Side-chain replacements in a minibinder against CbpM

The site considered here on the chaperone modulatory protein CbpM poses a mixed chemical problem. Its helices expose glycines and nonpolar side chains among acidic residues, so a binder must cover a water-avoiding surface next to groups that are costly to strip of water. All structures are computed, and every binding outcome is judged from those models rather than measured.

The target sequence is MANITVTFTITEFCLHTGVTEEELNEIVGLGVIEPYEDDNANWQFDDRAASVVQRALRLREELALDWPGIAVALTLLEENSRLREENRQLLLRLSRFISHP

The starting minibinder, of 81 residues, is SKAAFRNQIRIAILLVRDAGLSQKVERLIEQLYDAIGDEAEIERIIRRVEREIAKEVDPDSAIGKLLQKILNRLRRLARRM

Modelled complex:
Amino acid sequence: MANITVTFTITEFCLHTGVTEEELNEIVGLGVIEPYEDDNANWQFDDRAASVVQRALRLREELALDWPGIAVALTLLEENSRLREENRQLLLRLSRFISHP
Amino acid sequence: SKAAFRNQIRIAILLVRDAGLSQKVERLIEQLYDAIGDEAEIERIIRRVEREIAKEVDPDSAIGKLLQKILNRLRRLARRM
């Protein structure tokens, strides 16, 4: 038997995260999370997807945004995080260059 | 299904509005409602939407990439109809 990541069905995922199936369809349609599809086109979700949705729910509560607004906010927040990491990496490379002229 | 495709059109319109794109892009996406059942026309409309988005948003930006994911999802749903 091949190693398989622990996954949630739609019903399990909704129970775990507290979103309705209607909300889940919207969340997937907005690209907030991407489900895996098995051979029967059934959606499966992993722990990473659950963490993203839980973070999105916190943003919804804090900012009173609709789901499209949350999708934009999460996209921008993830880009900010990526740019901060890239900046840190570039500064490390510059430091190494200065040390070895 | 046609119902999933209609729902995805609605989602795309809401996202375009929240991302601050022009009404021109929104109206182009709305044309997909009349193109249901015509895969070639759907593809022509999506290509026009892509061109108009590129005039307003850098395609390599985070928002540009999000919009492209939504358009690609419309394509996938169109193939399943």

The binder meets the target with two helices. On helix 1, Gln8, Ile11, Leu14, Leu15 and Asp18 face the region around target Gly29, Leu30 and Pro68. The contacts on helix 4 run from Ala62, beside target Glu79, to Arg76 and Arg80, which form salt bridges with target Glu34 and Glu37.

The first trial changes binder Ile70 to Asn, and predicted affinity is far lower than that of the starting design. Ile70, on helix 4, rests against target Leu30, whereas the variant cannot be placed reliably. A polar amide is probably a poor partner for that leucine.

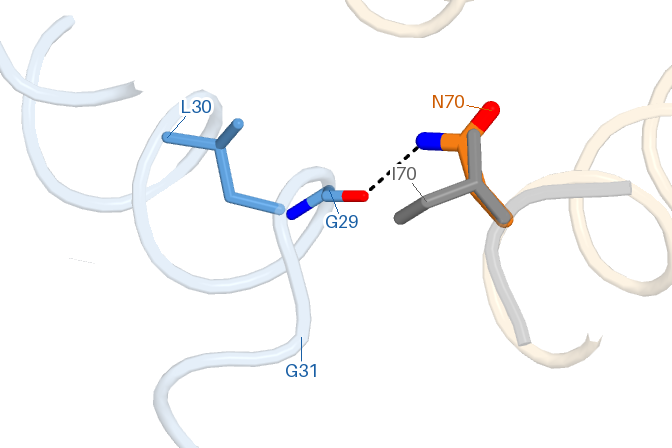
Ile70 to Asn near target Gly29, Leu30 and Gly31, with the old side chain gray, the new one orange and target residues blue. Throughout, dashed lines are the polar contacts of just the one model drawn; some don't hold up in repeat predictions, and the text doesn't count them.

After Asp18 to Val, the binder is predicted to hold the target much more loosely. Although Asp18 lies near the like charge of target Asp66, it touches target Pro68 and hydrogen-bonds to the Gly69 backbone. Valine's side chain cannot make that bond, which may be why no dependable binding arrangement emerges.

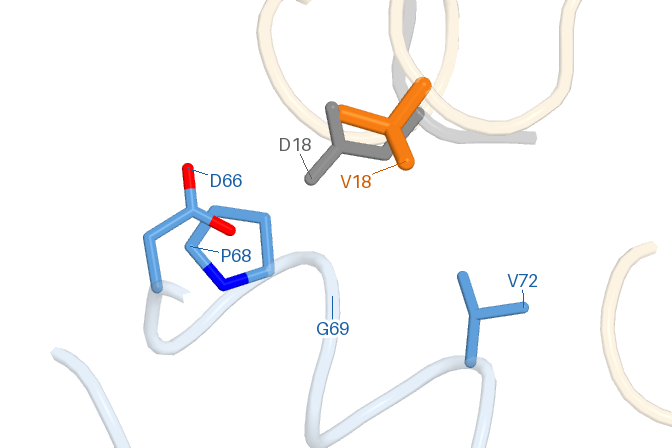
Asp18 to Val, overlaid on the earlier pose, with target Asp66, Pro68, Gly69 and Val72.

For Arg73 to Leu, on helix 4, the computed outlook for binding is strongly negative. Arginine lies over target Gly29, and with leucine the binder's position becomes uncertain. Arginine's reach, or its charge near an acidic surface, may matter.

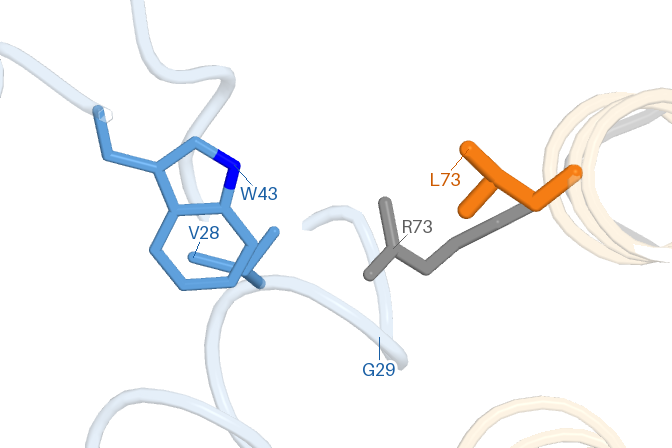
Arg73 to Leu, overlaid on the earlier pose, with target Val28, Gly29 and Trp43.

Ile42 to Val in the binder is expected to leave affinity about the same. Neither side chain at this helix 3 position makes a lasting contact with the target, and the replacement is not kept.

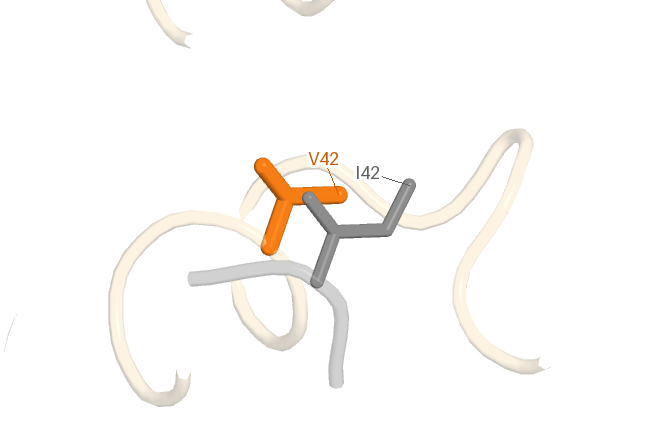
Ile42 to Val, with no target residue near enough to draw.

Arg73 to His leaves a far weaker predicted binder. The contact with target Gly29 again gives way to an uncertain complex. Histidine is polar, but shorter than arginine and mostly uncharged, so polarity alone appears insufficient here.

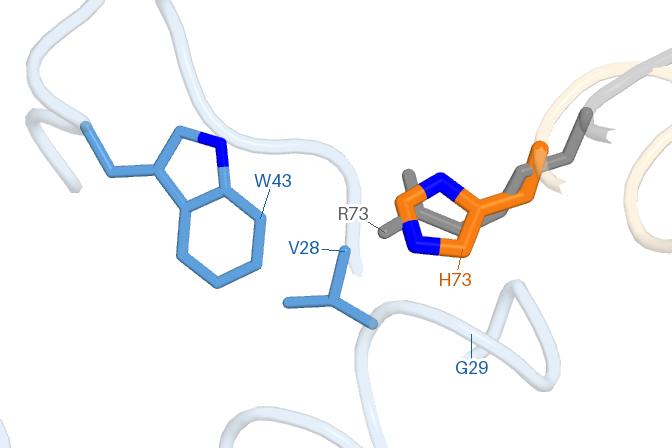
Arg73 to His beside target Val28, Gly29 and Trp43.

The replacement Asp18 to Lys is computed to favor binding. Lysine gives up the hydrogen bond to target Gly69, but forms a salt bridge with Asp66 and lies along Pro68, Gly69 and Val72. Turning repulsion into attraction plausibly explains the gain, since valine, which removes the charge without reversing it, fares badly. This variant becomes the best design so far.

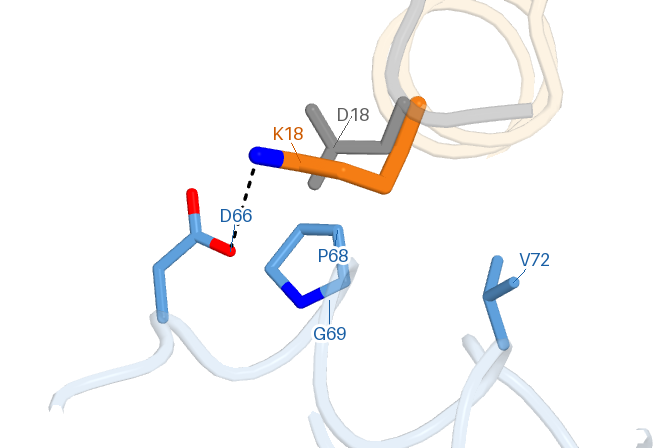
Asp18 to Lys with target Asp66, Pro68, Gly69 and Val72.

With Gln8 to Asn, modelled affinity is far below that of the best design so far. Gln8, on helix 1, touches target Gly29 and hydrogen-bonds to its backbone, while the variant finds no reliable placement. Asparagine carries the same amide on a chain one carbon shorter, which suggests that reach is important.

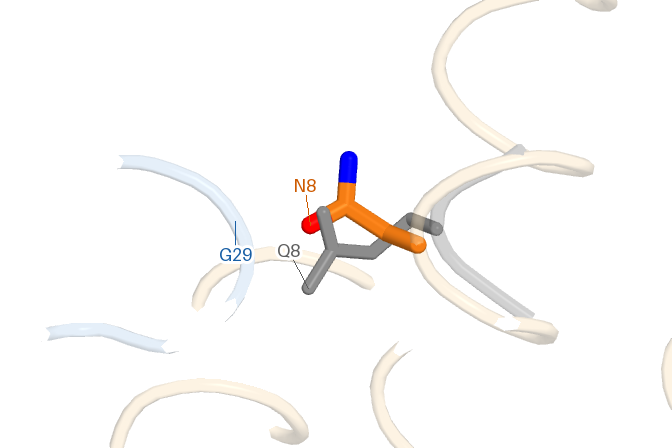
Gln8 to Asn, overlaid on the earlier pose, beside target Gly29.

After Lys18 to Ser together with Leu66 to Arg, the predicted hold on the target is much looser, and the binding geometry is unresolved. Serine cannot keep the salt bridge to target Asp66, and arginine brings charge to a helix 4 position where leucine meets target Thr75. Either or both could be responsible.

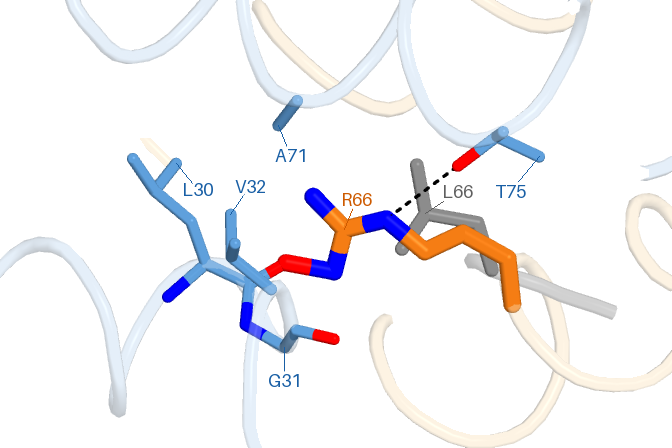
Leu66 to Arg among target Leu30, Gly31, Val32, Ala71 and Thr75.

For Ile70 to Val, the modelled binding outlook is positive. Valine keeps the nonpolar contact with target Leu30. Binder Ile63 now reaches target Val72 and binder Leu66 reaches target Ala71, although binder Lys69 loses its hydrogen bond to the target Gly31 backbone. A smaller side chain that remains hydrophobic may let helix 4 settle more snugly. Val70 is carried forward with Lys18.

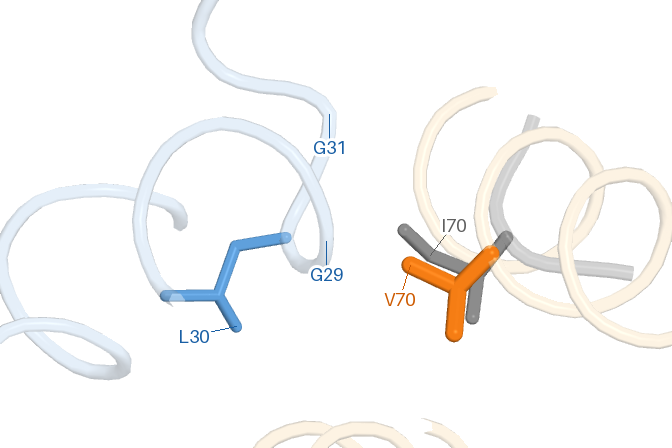
Ile70 to Val beside target Gly29, Leu30 and Gly31.

Ala62 to Ile, on helix 4, is expected to lower affinity sharply. Alanine touches target Glu79, and isoleucine adds Thr75 and Leu76. Binder Lys65 also gains a salt bridge to target Glu79, but binder Lys18 loses target Gly69 and Val72, and binder Ile63 loses target Thr75. The extra bulk seems to buy local contacts by displacing others.

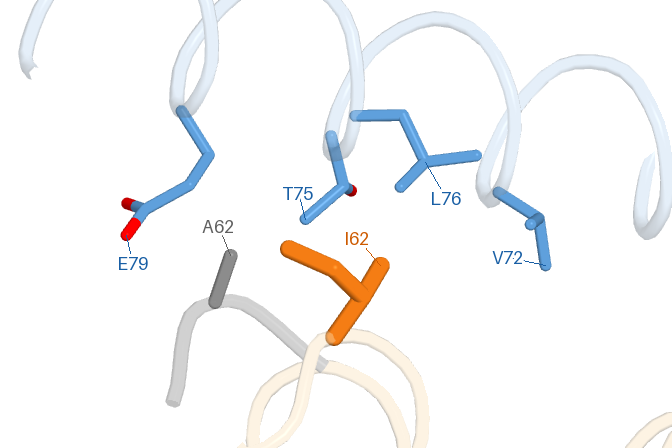
Ala62 to Ile with target Val72, Thr75, Leu76 and Glu79.

Leu66 to Ile makes for a weaker binder in the prediction. Leucine touches target Gly31, Ala71 and Thr75, and its isomer trades Gly31 for Val72. Binder Ala62 and Lys65 gain contacts, but on helix 1, Leu15 parts from target Leu30 and Lys18 from target Gly69 and Val72. Branching nearer the backbone may shift how the two helices sit.

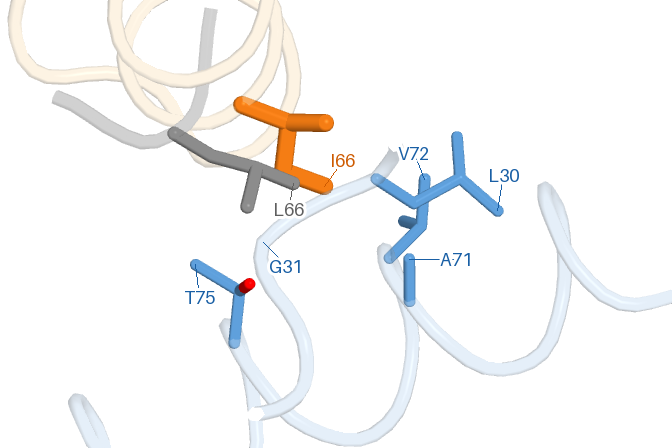
Leu66 to Ile among target Leu30, Gly31, Ala71, Val72 and Thr75.

Lys18 to Arg has essentially no computed effect on binding. Arginine preserves the salt bridge with target Asp66 and the contacts with Pro68 and Gly69, though not Val72, while binder Arg10 gains a salt bridge to target Glu26. Either long, positive side chain appears to serve, and lysine stays.

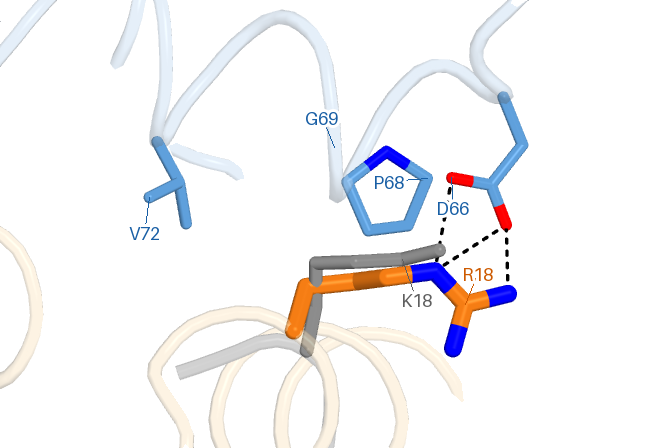
Lys18 to Arg with target Asp66, Pro68, Gly69 and Val72.

With Arg73 to Ile, predicted affinity is much lower than that of the best design so far. Isoleucine still rests against target Gly29, as arginine does, and elsewhere binder Leu66 loses target Gly31. So small a change in contacts hardly accounts for so large a drop. Leucine, histidine and isoleucine all lack arginine's length and steady positive charge, which suggests that one or both are needed here.

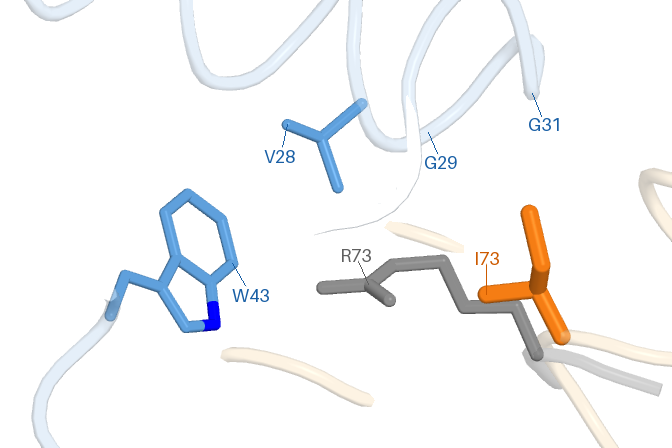
Arg73 to Ile beside target Val28, Gly29, Gly31 and Trp43.

After the binder replacements Leu14 to Asp and Glu26 to Val, made together, the modelled hold on the target is tighter. Asp14, on helix 1, still touches target Pro68 but sits near the like charge of the target's own Glu26. That glutamate gains a salt bridge with binder Arg10, while binder Lys18 loses target Val72. Binder position 26, on helix 2, has no persistent contact with the target before or after. These contacts do not clearly explain the gain, and neither replacement can be credited alone. Both are carried forward.

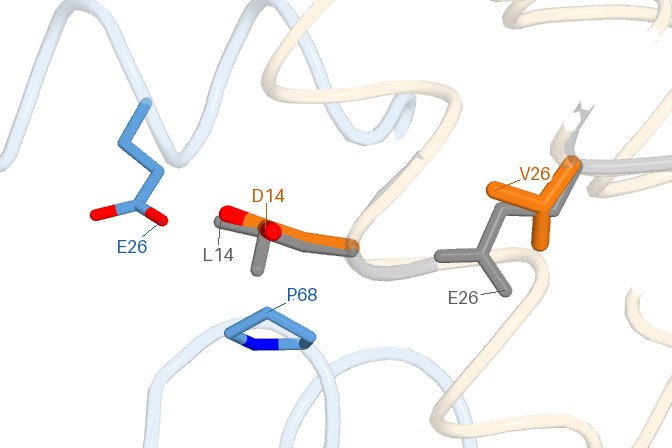
Binder Leu14 to Asp and Glu26 to Val, with target Glu26 and Pro68.

For Ala62 to Tyr combined with Val70 to Met, the computed binding outlook is negative. Tyrosine keeps alanine's contact with target Glu79, extends to Glu78 and Arg82, and hydrogen-bonds to that arginine. Methionine, however, only grazes target Gly29 and Leu30, whereas valine sits against Leu30. Binder Lys18 regains target Val72, but binder Leu66 loses target Thr75. The two larger side chains may unseat helix 4, though their separate effects cannot be told apart.

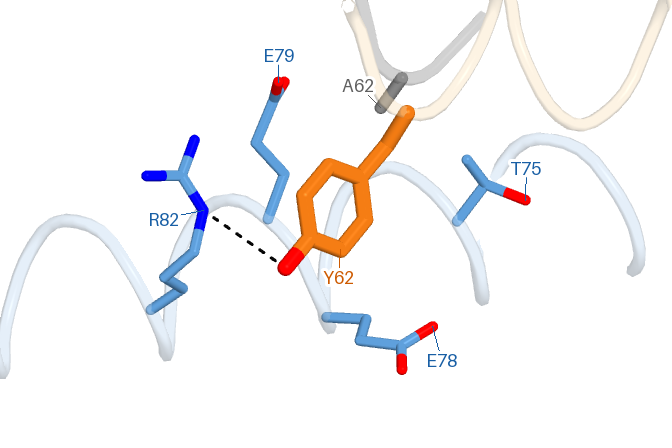
Ala62 to Tyr with target Thr75, Glu78, Glu79 and Arg82.

Lys18 to Ile together with Arg80 to Ile is expected to lower affinity. Ile18 keeps the contact with target Pro68 but gives up Gly69 and the salt bridge to Asp66. On helix 4, Ile80 makes no lasting contact where arginine pairs with target Glu37, and binder Leu66 also parts from target Thr75. Removing two positive partners of an acidic surface is a plausible cause, but the share of each is unknown.

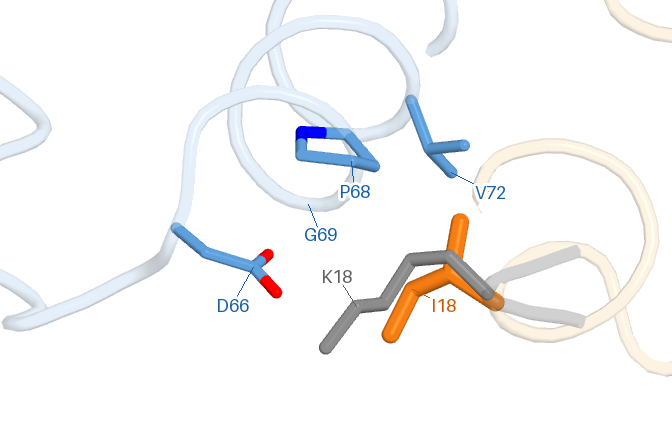
Lys18 to Ile with target Asp66, Pro68, Gly69 and Val72.

Lys69 to Ile, on helix 4, leaves a weaker predicted binder. Both side chains merely brush target Gly31, and binder Lys18 regains target Val72, so the contacts do not explain the loss. The positive charge may help at a distance, given the acidic residues nearby.

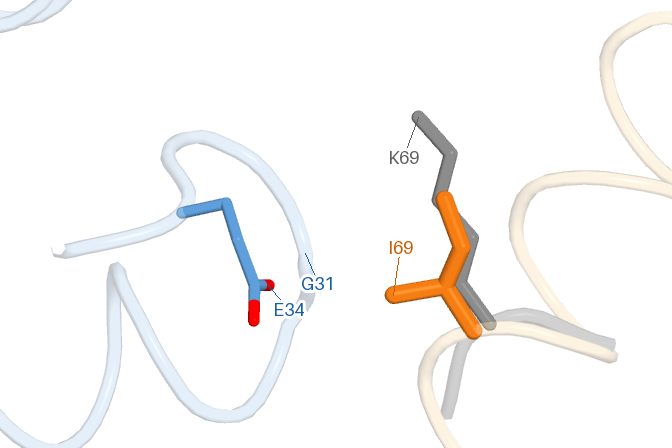
Lys69 to Ile near target Gly31 and Glu34.

The best design overall carries Leu14 to Asp, Asp18 to Lys, Glu26 to Val and Ile70 to Val. It is predicted to bind far better than the starting design, and its interface is modelled with confidence.

Its sequence is SKAAFRNQIRIAIDLVRKAGLSQKVVRLIEQLYDAIGDEAEIERIIRRVEREIAKEVDPDSAIGKLLQKVLNRLRRLARRM

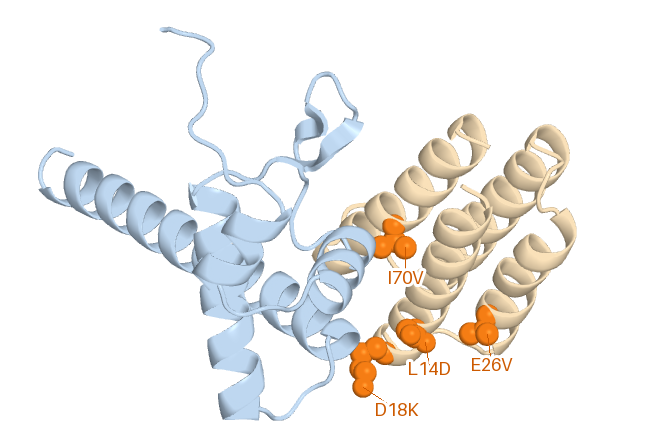
The whole final complex, with the target pale blue, the binder pale orange and the side chains that differ from the start as orange spheres.

Taken together, the predictions favor a closely fitted nonpolar center with positive side chains around it. Binder Ile11, Leu15 and Val70 cover target Leu30, while binder Ile63 and Leu66 lie along the target helix bearing Ala71, Val72, Thr75 and Leu76. Of these, only positions 66 and 70 are varied, so the roles of the others rest on modelled contacts alone. Position 70 does best with a compact hydrophobic side chain, position 66 with leucine rather than its isomer, and position 62 with the small alanine. Over target Gly29, the models favor long side chains, with glutamine at binder position 8 to reach the backbone and arginine at position 73.

At the acidic rim, the predictions favor lysine or arginine at binder position 18, opposite target Asp66, and the retention of binder Lys69. Binder Arg10, Arg76 and Arg80 pair with target Glu26, Glu34 and Glu37, although no trial isolates their worth. The changes to avoid, on this evidence, are a polar group against target Leu30, shorter side chains over target Gly29, added bulk at binder position 62, and nonpolar replacements for the positive residues that face the target.